Biochemist: A loop tyrosine stands out at this site, surrounded by binder side chains. It belongs to our target, a B30.2/SPRY domain-containing protein from Euteleosteomorpha.

The target sequence, possibly a single domain: MLMLHRTGNKQSRDERKEITAELNREFRAGQYKSSLLSVLQLEEIAEMKEKLPKMVARVELRRVQSYAVDVTLDPDTANVYLVLSDDGKQVHDTYVEKNLPYNSERFYYTAAVLGKESFSSGRFYFEVQVEGKSEWTLGVARESINRRQDITPSPADGFWTVGLGNGNKYKAGPDVALSLQSAPKKVGVFVDYEDGLVSFYDVDTAAHIYSFTGCSFTEKLYPYFSPGLEDDGLNSAPLIITPIN

The starting 68-residue minibinder: MELTPAQSARMLYVKYLRLAKMKAKELKRDGASEEEIQAGVQRVFDKYERAYRRFVAEVARERRRARQ

Structural biologist: That is the target's Y109. The binder's first helix runs past target D231 and L229 to reach it. Residues numbered above 68 are always the target's. All structures and binding effects here are computed predictions, not laboratory measurements. Each design modifies the reference, the best so far, and is compared with it.

Biochemist: Suppose E62R is introduced into the binder. What happens?

Structural biologist: Predicted binding changes little, so the reference stays. On the second helix, a salt bridge with target K169 becomes a pairing of like charges, and binder M1 loses its backbone hydrogen bond to K133. Neither contact seems essential.

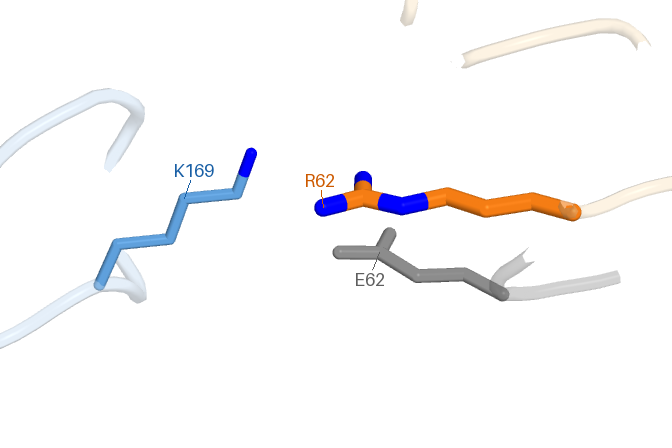
E62R beside target K169, with the old side chain gray, the new orange and target residues blue. Only one of the repeated predictions is pictured each time, with dashes for its possible hydrogen bonds; some don't hold up in repeat predictions, and the text doesn't count them.

Biochemist: True or false: V14F with E58Y binds about as well as the reference?

Structural biologist: False; it is predicted to bind far worse, with no reliable placement. Binder V14 rests against target D231, and E58 pairs with K169. Crowding or the lost charge could be responsible.

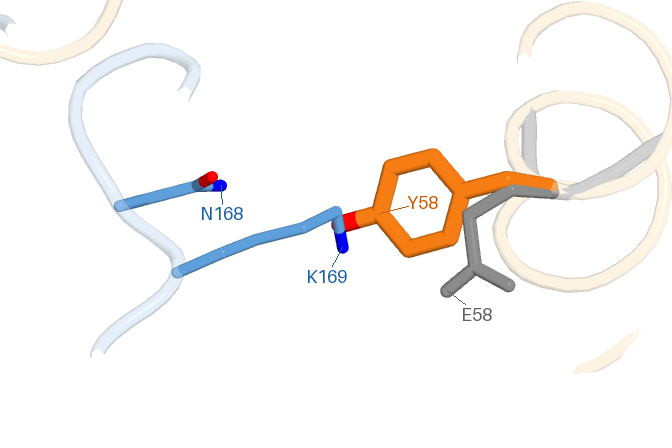
E58Y overlaid on the reference pose, near target N168 and K169.

Biochemist: Is M22V harmful or helpful?

Structural biologist: Very harmful, in the prediction. Both side chains touch target Y109, and binder L3 even gains a backbone hydrogen bond to N166, so the contacts don't explain it. Valine's shorter reach or poorer fit in helices may matter.

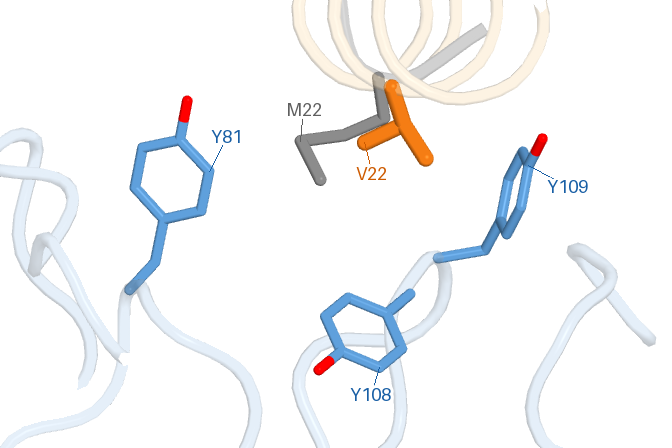
M22V with target Y81, Y108 and Y109.

Biochemist: Suppose R10V and R29N go in together?

Structural biologist: Modelled binding weakens sharply, and the arrangement becomes uncertain. Valine cannot keep binder R10's salt bridge to target D231. Removing R29's charge near target R148 should ease repulsion, but any relief appears insufficient.

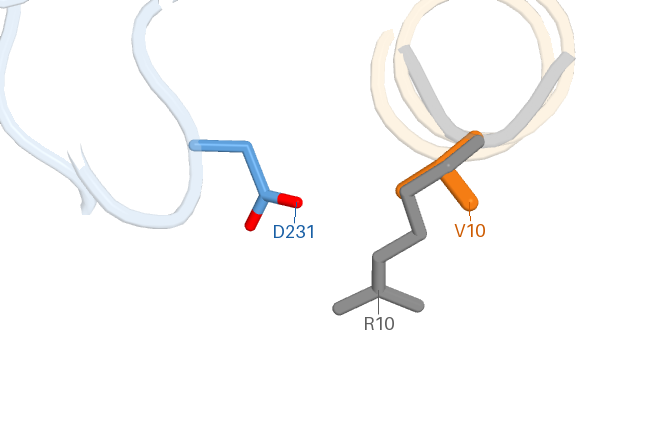
R10V overlaid on the reference pose, beside target D231.

Biochemist: R10G with R18Y roughly matches the reference. True or false?

Structural biologist: False; expected binding is far worse, without a dependable pose. Binder R18 lies against target Y81 and L229, pairs with D93 and hydrogen-bonds to T94's backbone. Both arginines' salt bridges are forfeited, and glycine may also loosen the helix.

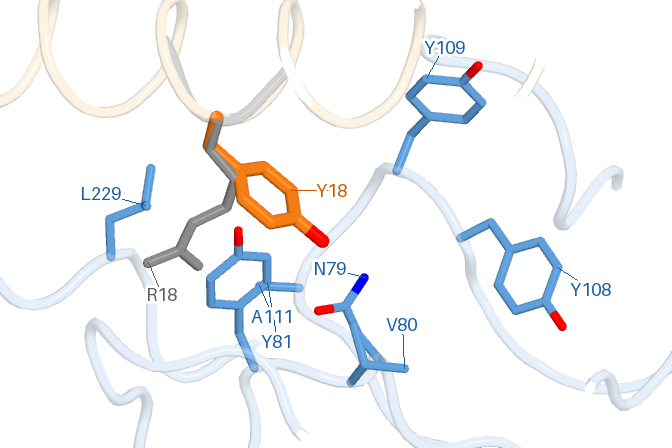
R18Y overlaid on the reference pose, near target Y81, Y109 and L229.

Biochemist: Do S8Q and M22Y help or harm the complex?

Structural biologist: They greatly harm predicted binding, leaving the placement unresolved. Binder S8 sits against target N166, and M22 against Y109. Both replacements are larger, so either might crowd the interface.

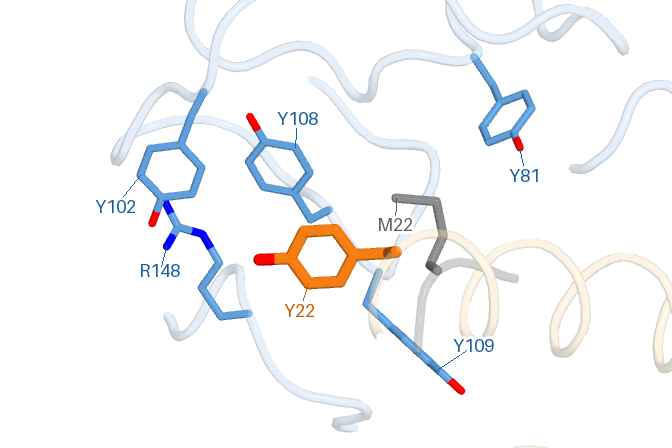
M22Y with target Y81, Y108, Y109 and R148.

Biochemist: What happens if V14Y accompanies E58Y?

Structural biologist: Binding is expected to fall steeply, with no trustworthy pose. Like phenylalanine, tyrosine may be too bulky beside target D231. But both designs also sacrifice E58's bridge to K169, so position 14 cannot take the blame alone.

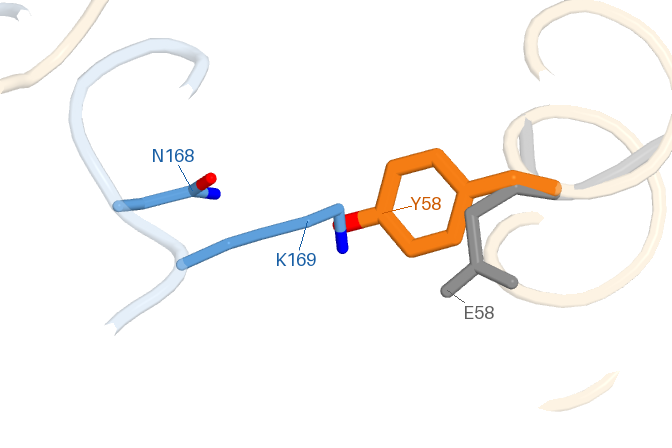
E58Y superimposed on the reference pose, beside target N168 and K169.

Biochemist: True or false: M11K with R18Y leaves binding about the same?

Structural biologist: False; it is computed to be far weaker, and the docking is unclear. Binder M11 nestles among target L229, E230, D231 and L234. Lysine might suit the acids but not the leucines, while tyrosine again removes R18's pairing with D93.

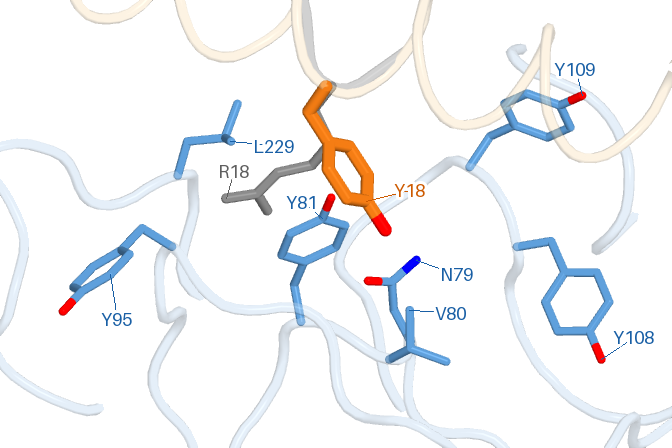
R18Y superimposed on the reference pose, near target Y81, Y95 and L229.

Biochemist: Is L19P with K23Q harmful or helpful?

Structural biologist: Severely harmful to modelled binding, with no settled placement. Both original residues lean on target Y109, and L19 also meets D150. Proline probably disrupts the helix, though its effect isn't isolated.

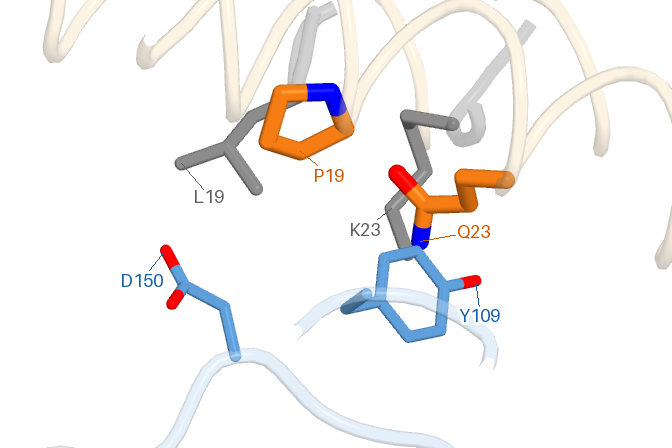
L19P and K23Q with target Y109 and D150.

Biochemist: Suppose R10I is the only substitution?

Structural biologist: Predicted binding drops sharply, and no reliable pose emerges. Isoleucine cannot form a salt bridge with target D231. This isolates position 10 and suggests that arginine's charge and reach matter there.

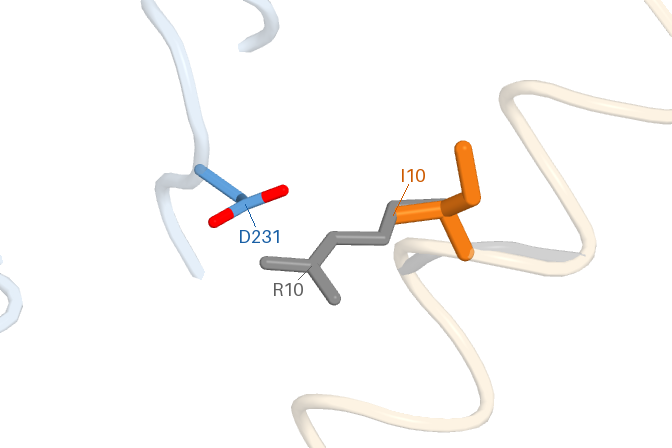
R10I overlaid on the reference pose, beside target D231.

Biochemist: R18I with E26D binds much like the reference. True or false?

Structural biologist: False; the prediction is far worse, its geometry uncertain. Isoleucine cannot reproduce R18's polar contacts around target D93. Aspartate keeps E26's charge but may be too short for its hydrogen bond to target Y109.

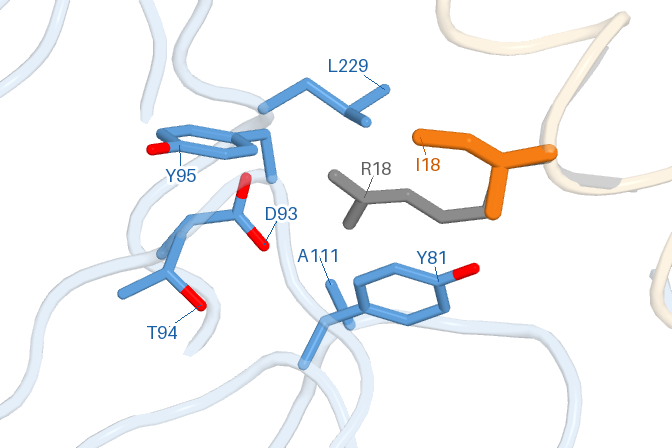
R18I overlaid on the reference pose, near target Y81, D93 and T94.

Biochemist: Are M1P and M11L together harmful or helpful?

Structural biologist: Helpful to predicted binding, and this becomes the reference. Binder M1 touches target L234 and hydrogen-bonds to K133's backbone; P1 instead lies against G132 and K133, with a backbone hydrogen bond to S134. L11 keeps D231 and L234 but gives up L229 and E230. Both replacements are less flexible, which may help, but neither earns separate credit.

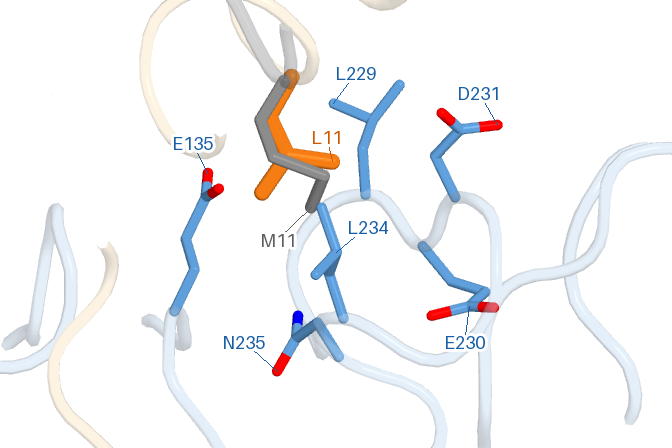
M11L with target E135, L229, D231 and L234.

Biochemist: Suppose L11M restores the methionine, alongside R54E?

Structural biologist: Modelled binding weakens. M11 regains target L229 and binder L3 gains a backbone hydrogen bond to N166, but V14 loses D231. Position 54, on the second helix, has no lasting target contact either way. Leucine may be preferable at 11, though the charge reversal could act indirectly.

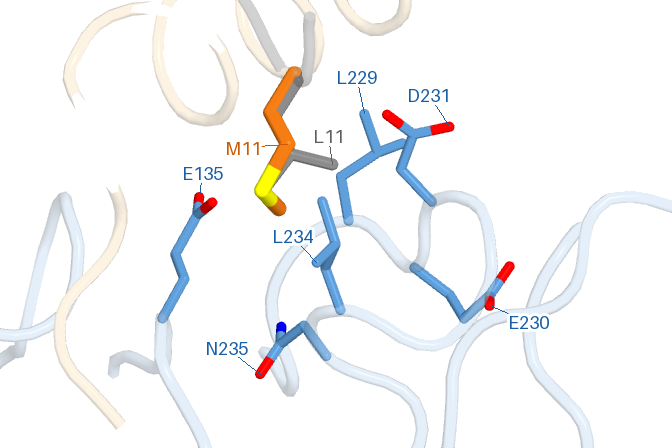
L11M with target L229, D231 and L234.

Biochemist: True or false: M22F with E58P is about equal to the reference?

Structural biologist: False; expected binding is far poorer, with no convincing placement. Binder M22 now contacts target Y108 and Y109, with a backbone hydrogen bond to Y108, while E58 only grazes K169. The ring may fit badly, or proline may distort the second helix.

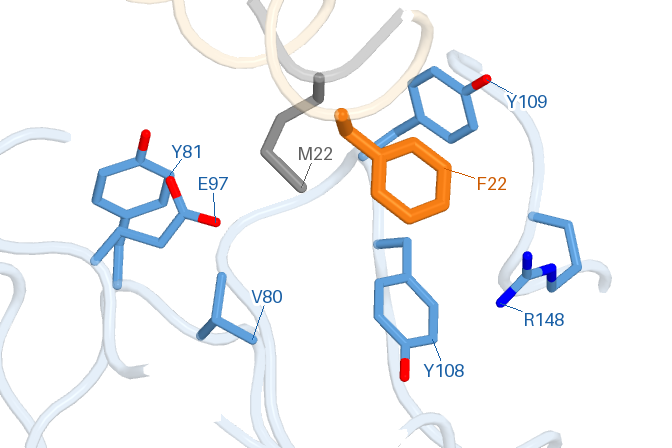
M22F with target Y81, Y108 and Y109.

Biochemist: Does S8I with R10K help or harm?

Structural biologist: It harms predicted binding. I8 meets target N166 more fully, but binder P1 loses its hydrogen bond to S134. K10 retains R10's salt bridges, now to target D231 and D232, yet loses its close fit against D232. Charge alone may not suffice, although S8I could be responsible.

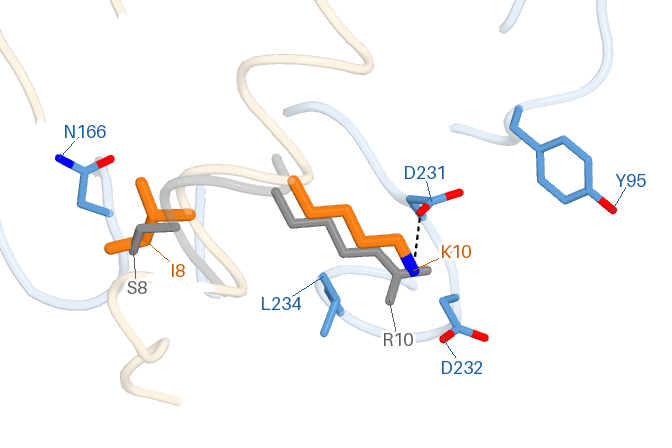
R10K and S8I with target N166, D231 and D232.

Biochemist: What happens with R18I and F55T?

Structural biologist: Computed binding falls greatly, and the pose is unreliable. Binder F55 only brushes target N166, so losing R18's network around D93 seems the likelier cause, though threonine might also unsettle the binder's fold.

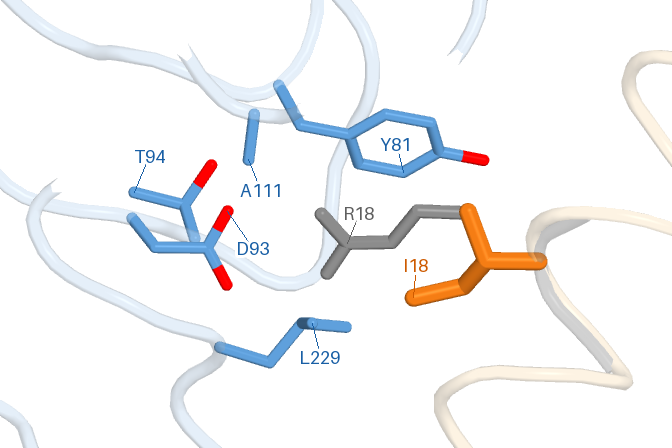
R18I superimposed on the reference pose, near target Y81, D93 and L229.

Biochemist: Y13K and the reference bind about equally. True or false?

Structural biologist: False; Y13K is predicted to bind better and becomes the reference. Neither side chain touches the target consistently, but binder K21, further along the helix, gains a salt bridge to target E97. The benefit appears indirect.

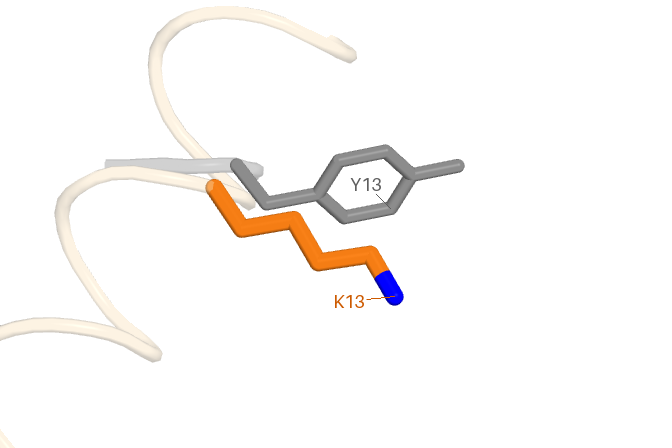
Y13K, with no target residue close enough to draw.

Biochemist: Is K21L harmful or helpful?

Structural biologist: Very harmful in the prediction, so K21 stays. Leucine loses the salt bridge and merely skims target Y81 and E97. New hydrogen bonds from binder L3 and S8 to N166 apparently cannot compensate, suggesting this spot needs a positive charge.

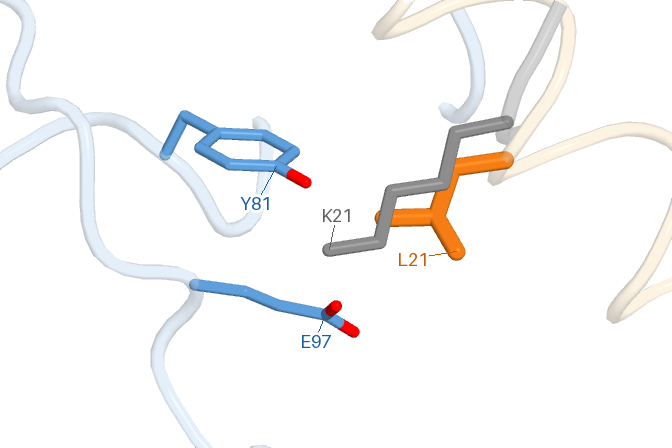
K21L with target Y81 and E97.

Biochemist: Which design is best overall?

Structural biologist: The one carrying M1P, M11L and Y13K. It is predicted to bind far better than the start, with a confidently modelled interface.

Its sequence: PELTPAQSARLLKVKYLRLAKMKAKELKRDGASEEEIQAGVQRVFDKYERAYRRFVAEVARERRRARQ

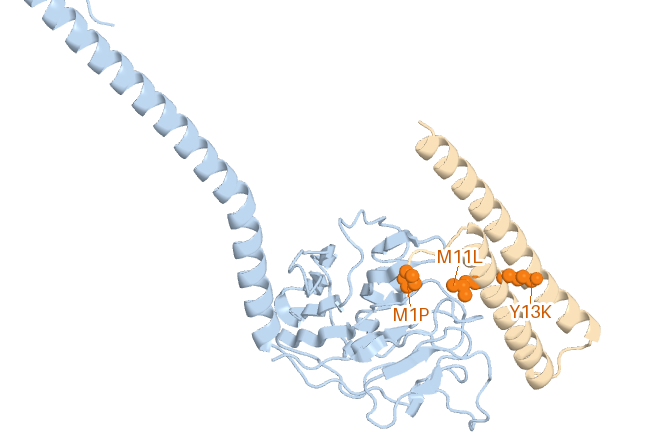
The final complex, target pale blue and binder pale orange, with M1P, M11L and Y13K as orange spheres.

Biochemist: What does this target want from a binder?

Structural biologist: The predictions favor a helix offering long, positive side chains to the target's acids: R10 to D231 and D232, R18 to D93, and K21 and K25 to E97. Binder L19, M22, K23 and E26 surround target Y109, with flexible methionine preferred over valine at 22 and glutamate supplying a hydrogen bond. They also favor proline at 1 together with leucine at 11, against target K133 and L234 respectively, and lysine at 13, away from the interface.

They argue against uncharged replacements at 10 or 21. Replacing R18, putting aromatic rings at 14 or 22, and introducing proline within either helix also look unfavorable, though that evidence comes only from paired substitutions.